The target is a thioredoxin family protein from Alicyclobacillus, with this sequence: MFKEISDTEVLEVAAQEKNVIVFFYTPLCGTCKLARRMLEIVAATLPGLVIYTCDANFARPLLEAFEVQSVPALAYLRDGELTSLQFAFHGVDDLYARIKQFFSASERAE

The binder is a nanobody (VHH) of 125 residues, which starts as: EVQLVESGGRLVRTGGSLRLSCAASGYTRLLLISGWFRQAPGKEREVVAAINSRSGRTWYADSVKGRFTISRDNAKNTVYLQMNSLKPEDTAVYYCARAYIWTGGVPRPDDFNYWGQGTQVTVSS

Predicted structure:
């Protein structure tokens, strides 16, 4: 479901996998903990969903390249390209719809 | 060791055409993004075109749109730049480069991990 990775590993998984979601956070961030809980609920309803997690404290060059200006953030990557960033975690239903839309958009191309 | 070797640069007349090649060797499987950059004397290196080798998506600088075409041959691990309707302003050393990911927006030199040595293109009046 959730897999903690380094900033270097983000590059590797983005190159290896067609569709990748990365959750950027810091350990002492209360809003990140709330966002994480919402994502855990979403993952329980989407079998096979993997969300990569990356501690922003150790990922500065990557955050700068992606223009990640705050945490929590979701980065959506397809075919080694950043397709969008999400900073707003309005609720489980919103996250579910957005994540499902991301994967549905790619299915017909494969 | 990843190595990139450009070829095909030469002197051509204004309005002419030229095709550049960039052959890659070494472990390049994860280097999905290929770019062509150029640098004229006294100027900064600038992006010309980029291609995602997996999706085929391309990007072009405004100054070359409609004149240049980037393409790839994944079986040969080679990327091409077809340059048509050449202008004296296209005179530069052309570099190919590879990157792991495309971070969105305009490709920048700092985003690329591996570089070729360059090939000279000169467009005469």
């Amino acid at each position: 479901m959730f897999k903690e990775i380094s900033d270097t590993e983000v590059l590797e998984v983005a190159a290896q996998e067609k569709n990748v979601i990365v959750f950027f956070y810091t350990p002492l961030c209360g809003t990140c903990k709330l966002a994480r809980r919402m994502l855990e609920i979403v993952a329980a309803t989407l079998p096979g969903l993997v969300i990569y997690t990356c501690d922003a404290n150790f990922a500065r060059p990557l955050l700068e390249a992606f223009e990640v200006q705050s945490v929590p953030a979701l980065a959506y990557l397809r075919d080694g390209e950043l397709t969008s960033l999400q900073f707003a975690f309005h609720g489980v239903d919103d996250l579910y719809a957005r994540i499902k839309q991301f994967f549905s958009a790619s299915e017909r191309a494969e | 060791e990843v190595q990139l070797v450009e070829s095909g640069g030469r002197l051509v007349r204004t309005g002419g055409s030229l095709r550049l090649s960039c052959a890659a060797s070494g472990y390049t499987r994860l280097l999905l993004i290929s770019g062509w950059f150029r640098q004229a004397p006294g100027k900064e290196r600038e992006v010309v075109a980029a291609i995602n080798s997996r999706s085929g998506r391309t990007w072009y600088a405004d100054s070359v749109k409609g004149r240049f075409t980037i393409s790839r041959d994944n079986a040969k691990n080679t990327v091409y730049l077809q340059m048509n309707s050449l202008k004296p302003e296209d005179t530069a050393v052309y570099y190919c480069a590879r990157a792991y990911i495309w971070t969105g927006g305009v490709p920048r030199p700092d985003d690329f991990n591996y570089w070729g040595q360059g090939t000279q293109v000169t467009v005469s009046s």

Numbering runs sequentially along each chain, not by an antibody scheme. The site on the target combines nonpolar helix residues (L11, A14, A15, L62, A65, F66), strand residues (L77 and E81 to L85) and the loop holding D79 and G80. Its acidic groups include E12, E67, D79 and E81.

All structures and outcomes here come from computation, not experiment. Each variant is made from the baseline, the best design so far, and compared with it.

Q: Does N52->M leave predicted binding intact?

A: No, it impairs it. In CDR2, N52 hydrogen bonds to target E81 and the backbone of target D79. Methionine's side chain cannot donate such bonds, which probably explains why the variant has no reliable placement on the target.

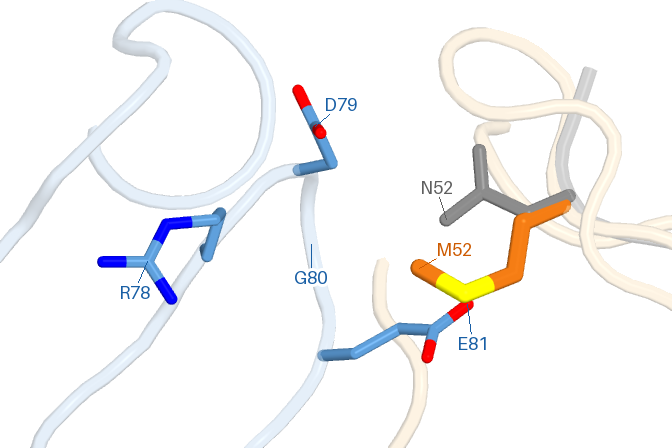
N52->M is overlaid on the baseline pose, with the old side chain gray, the new one orange and target R78 to E81 blue. Dashes in these pictures mark polar contacts in a single prediction; a bond that most other predictions lack is treated as absent in the text.

Q: In the computational model, does R108->Y tighten or loosen the complex?

A: It loosens the complex. R108 in CDR3 only grazes target A65, yet with tyrosine the binding mode becomes uncertain. So faint a contact does not explain the loss.

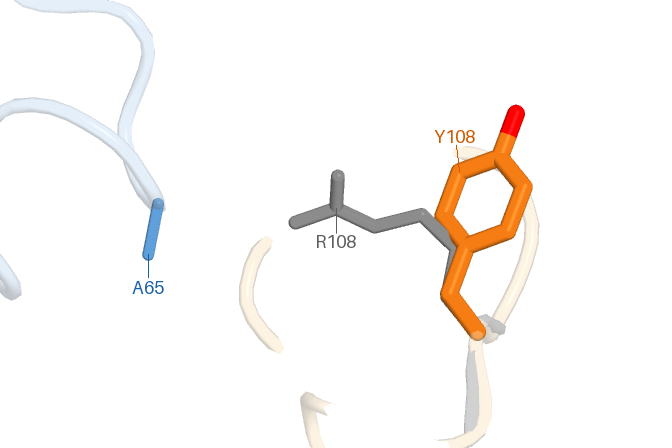
R108->Y is overlaid on the baseline pose beside target A65.

Q: Does L32->F leave the predicted affinity intact?

A: No, it drops. L32 in CDR1 rests against target A15, and with phenylalanine no dependable complex emerges. The rigid ring may be too bulky for the space beside this helix.

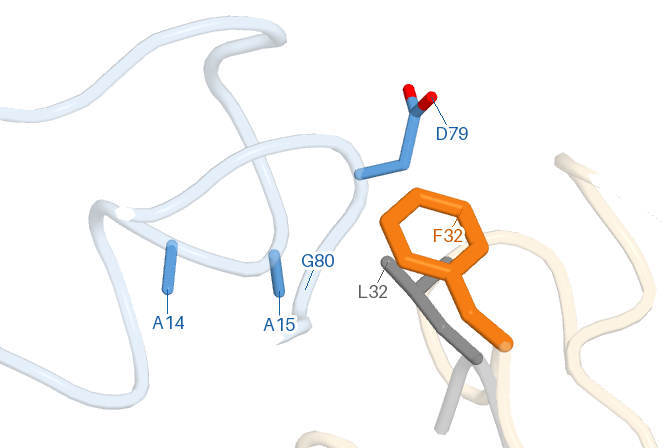
L32->F is shown with target A14, A15, D79 and G80.

Q: Does T103->V improve complementarity at the modelled interface?

A: No, predicted binding is about the same, so threonine stays. In CDR3, both side chains lie against target A65 and F66. They are similar in shape, and trading a hydroxyl for a methyl seems to matter little in this setting.

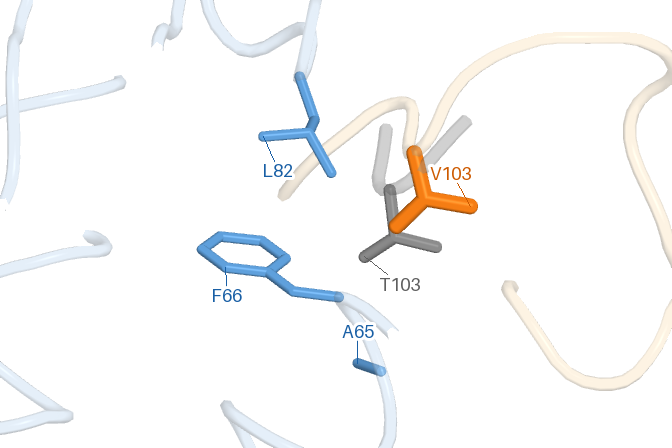
T103->V is shown with target A65, F66 and L82.

Q: Is predicted binding lost with L32->V + S55->N + Y100->V?

A: Yes, it declines. In the baseline, L32 meets target A15, Y100 meets target L11, and S55 brushes target D79 and E81. The variant cannot be placed with confidence. The shorter valines may fail to reach the helix, but no single replacement can be blamed.

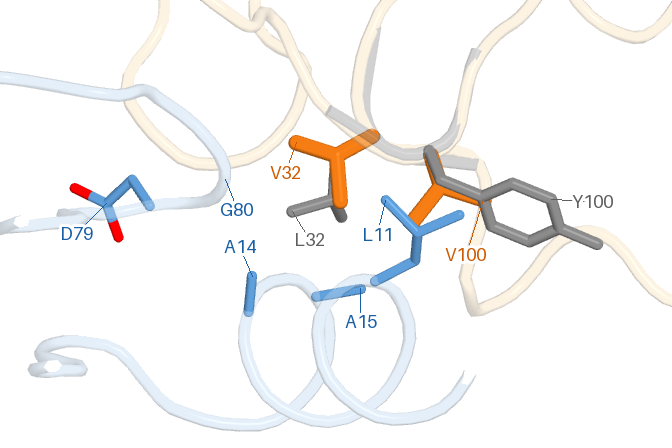
Y100->V and L32->V are overlaid on the baseline pose near target L11, A14 and A15.

Q: Does L32->Y leave computed binding intact?

A: No, it impairs it. Leucine's contact with target A15 again gives way to an uncertain pose. Tyrosine fares like phenylalanine, which suggests that the aromatic bulk they share is the trouble.

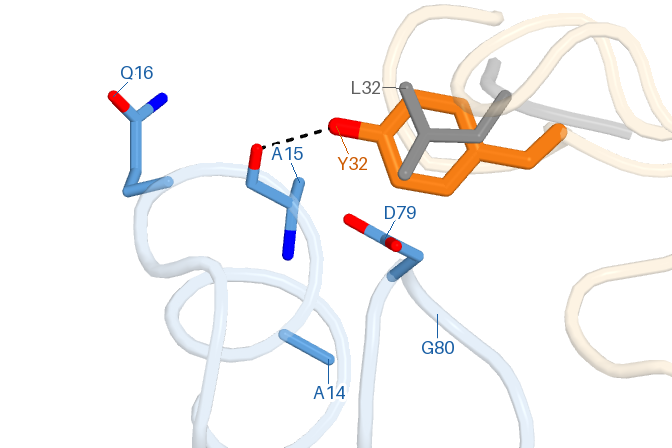
L32->Y is shown with target A14, A15, Q16, D79 and G80.

Q: In the model, does R54->F tighten or loosen the complex?

A: It loosens it. R54 in CDR2 hydrogen bonds to the backbone of target A15 and lies against target D79. Phenylalanine offers neither a donor nor a positive charge to this acidic region, a likely reason that no clear binding mode remains.

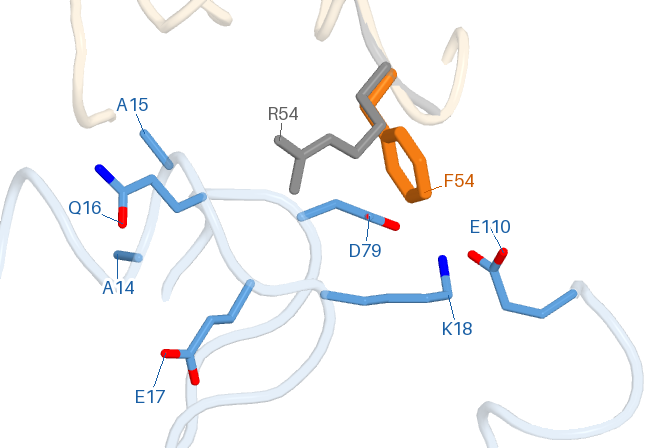
R54->F is overlaid on the baseline pose near target A15, E17 and D79.

Q: Does G104->F leave the predicted affinity where it is?

A: No, it actually increases. G104 in CDR3 has no lasting contact with the target, whereas phenylalanine lies across target L82, S84 and L85. Covering this largely nonpolar stretch of strand plausibly supplies the gain. Elsewhere, binder L30 picks up target E12, and binder I101 loses target G80. F104 joins the baseline.

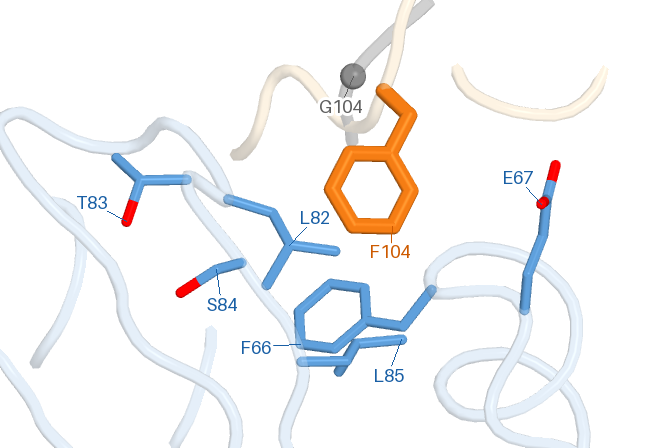
G104->F is shown with target F66, E67 and L82 to L85.

Q: Does R108->S improve complementarity at the modelled interface?

A: No, predicted binding worsens. R108 now brushes target A65 and E67, and serine leaves the pose in doubt. Both a large and a small neutral replacement do worse here, so arginine's positive charge near target E67 may be what counts.

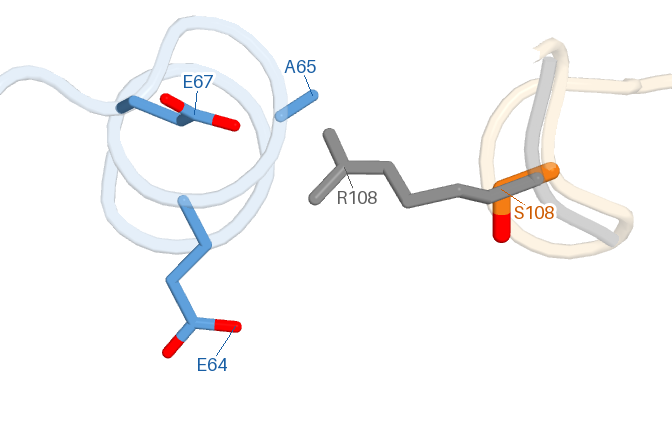
R108->S is shown with target E64, A65 and E67.

Q: Is predicted binding lost with L30->T + I101->F?

A: No, it is gained, and both replacements enter the baseline. In CDR1, L30 touches target E12, A15 and Q16, while T30 touches target L11 and E12. In CDR3, F101 keeps isoleucine's contacts with target L11, F66 and L77, and trades target A14 for L62.

Nearby, binder Y27 gains packing and a hydrogen bond with target E12, and binder T103 shifts from target F66 to L82. The ring may fill the nonpolar pocket more fully, and the smaller threonine may let CDR1 settle closer, but this variant cannot separate the two effects.

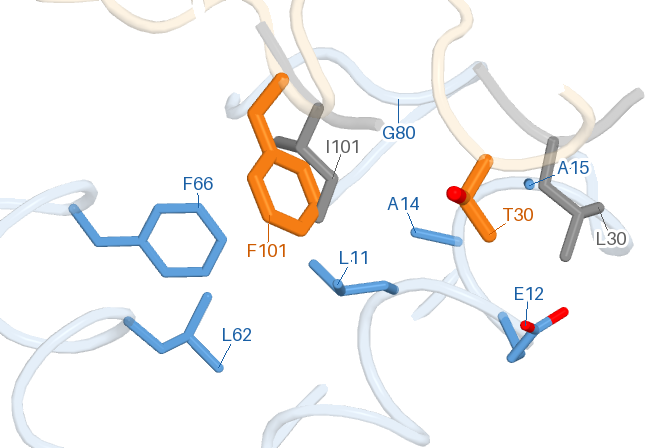
I101->F and L30->T are shown with target L11, E12, A15, L62 and F66.

Q: Does R57->H leave predicted binding intact?

A: Yes, essentially untouched. R57 in CDR2 forms a salt bridge with target E81, and histidine makes a hydrogen bond to the same residue. A polar partner appears to be enough here. With no clear gain, the baseline keeps arginine.

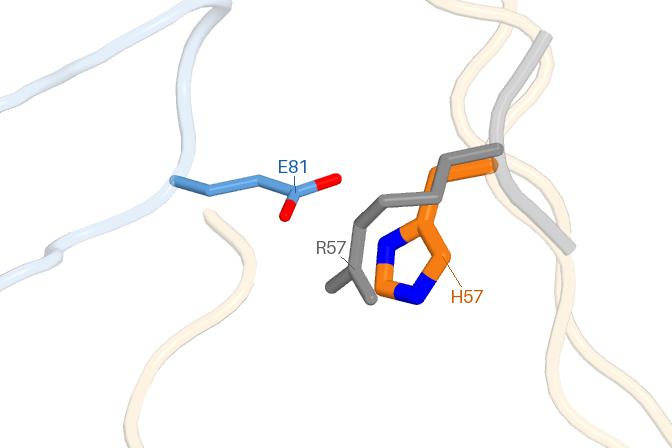
R57->H is shown with target E81.

Q: In the model, does T103->V tighten or loosen the complex when made on the present baseline?

A: It tightens the complex, and V103 is kept. T103 touches target L82, whereas valine meets target F66. Binder F101 also gains target A14, although binder F104 loses target T83 and S84.

The same replacement is neutral in the starting design. Position 103 now sits between two phenylalanines, and these surroundings may favor a wholly nonpolar side chain. A replacement's value can depend on its neighbors.

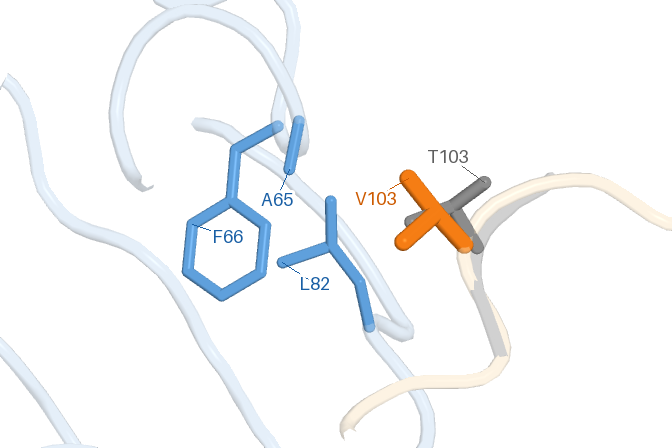
T103->V is shown with target A65, F66 and L82.

Q: Does S53->L + S55->T + D111->Q leave the predicted affinity where it is?

A: No, it increases, and all three replacements carry forward. T55 rests on target D79, as S55 does in the baseline, and binder positions 53 and 111 make no persistent contact before or after. Binder F104 regains target S84, while binder R54 stops packing against target E17. These small shifts do not explain the gain or show which replacement causes it.

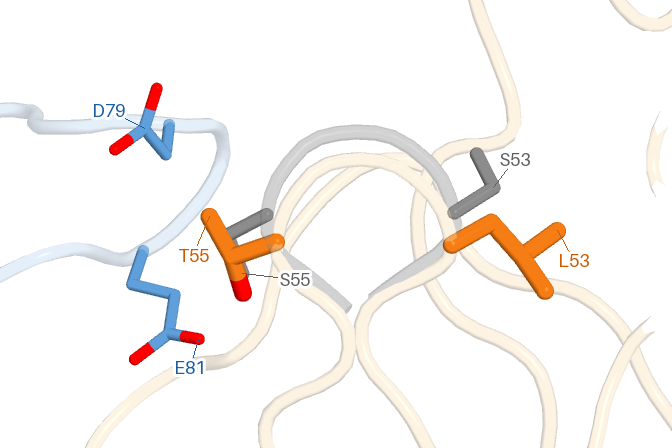
S55->T and S53->L are shown with target D79 and E81.

Q: Does Y27->N + F101->Y + V103->Q improve complementarity at the modelled interface?

A: No, predicted binding worsens sharply. In the baseline, Y27 hydrogen bonds to target E12, F101 nestles among target L11, A14, L62, F66, L77 and G80, and V103 covers target F66 and L82. The variant finds no convincing pose. It puts polar groups at nonpolar contacts and shortens a hydrogen bond donor, and any of these changes could be costly.

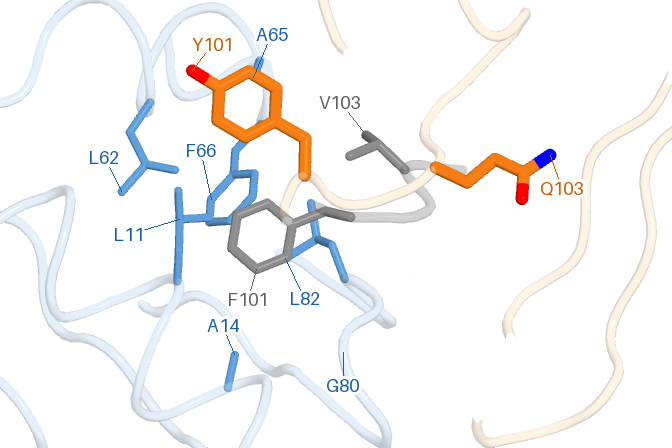
F101->Y and V103->Q are shown with target L11, L62, F66 and L82.

Q: Is predicted binding lost with F101->Y alone?

A: Yes, it declines steeply. Tyrosine keeps target L11, L62 and F66 and adds A65, but loses A14, L77 and G80. Binder T30 also loses target L11. The only chemical difference is a hydroxyl, which probably finds neither room nor a partner in the pocket and displaces the ring. This replacement could account for much of the previous variant's loss.

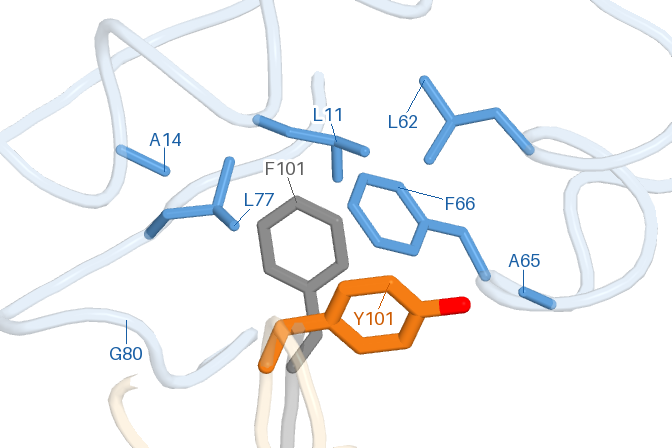
F101->Y is shown with target L11, A14, L62, A65, F66, L77 and G80.

Q: Does Y27->L leave computed binding intact?

A: No, it impairs it severely. Y27 in CDR1 hydrogen bonds to target E12, while the shorter, nonpolar leucine holds no stable contact. A hydroxyl seems valuable here, unlike at binder position 101, because a carboxylate is there to accept its hydrogen bond.

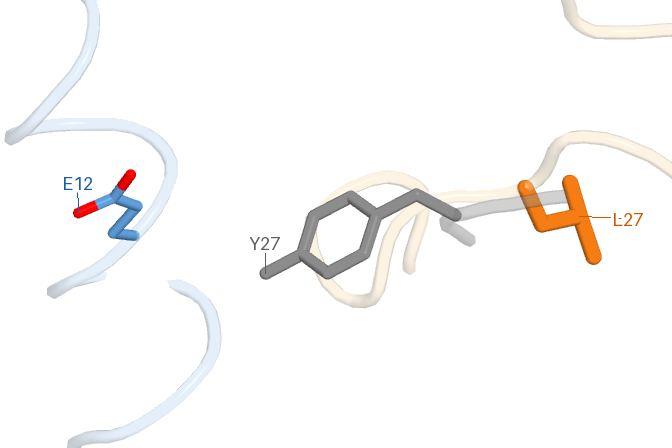
Y27->L is shown with target E12.

Q: In the model, does F101->V tighten or loosen the complex?

A: It loosens it greatly. Valine still reaches target F66 and L77 and picks up E81, but gives up L11, A14, L62 and G80. It probably leaves much of the pocket empty, so being nonpolar is not enough without the size to match.

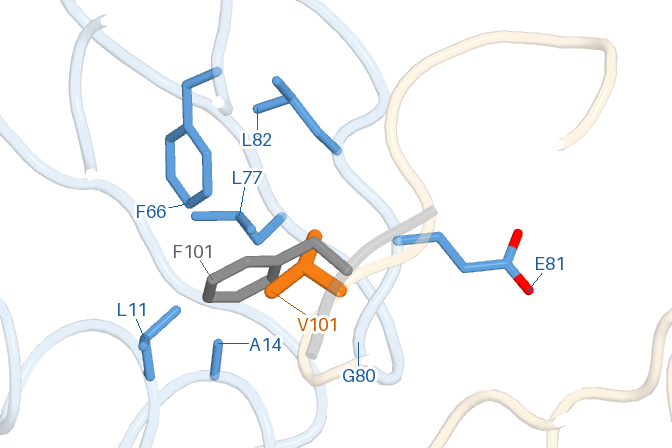
F101->V is shown with target L11, A14, F66, L77, G80 and E81.

The best design overall carries L30->T + S53->L + S55->T + I101->F + T103->V + G104->F + D111->Q. It is predicted to bind far better than the start, and its interface is modelled with confidence.

Its sequence is: EVQLVESGGRLVRTGGSLRLSCAASGYTRTLLISGWFRQAPGKEREVVAAINLRTGRTWYADSVKGRFTISRDNAKNTVYLQMNSLKPEDTAVYYCARAYFWVFGVPRPDQFNYWGQGTQVTVSS

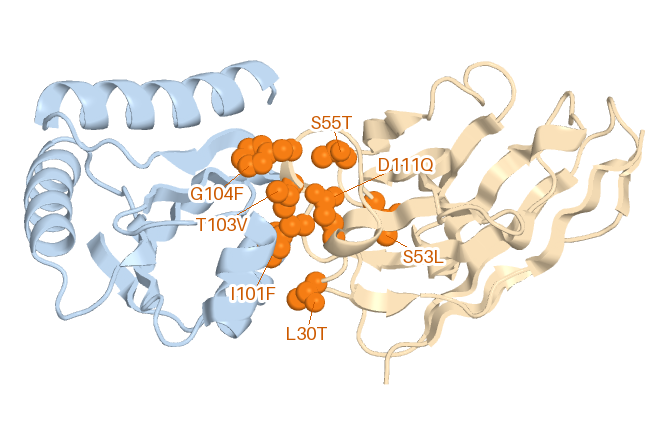
The whole final complex shows the target in pale blue, the binder in pale orange and the side chains that differ from the start as orange spheres.

Against this target, the predictions favor a nonpolar CDR3 core. Binder position 101 does best with phenylalanine in the pocket lined by target L11, A14, L62, F66 and L77. Another phenylalanine at 104 covers target L82, S84 and L85, and with both rings present, valine suits 103. Binder W102, never varied, pairs its backbone with those of target G80 and L82.

Around that core, the predictions favor donors and positive charges facing the target's acids. Binder Y27 bonds to target E12, N52 to target E81 and the D79 backbone, and in the final model R54 and R108 form salt bridges with target D79 and E67 respectively. Binder position 57 accepts arginine or histidine opposite target E81, and leucine is the best residue tried at 32, against target A15.

The predictions disfavor aromatic rings at binder position 32, an added hydroxyl or a small side chain at 101, and removing the hydrogen bonding or charge of Y27, N52, R54 or R108.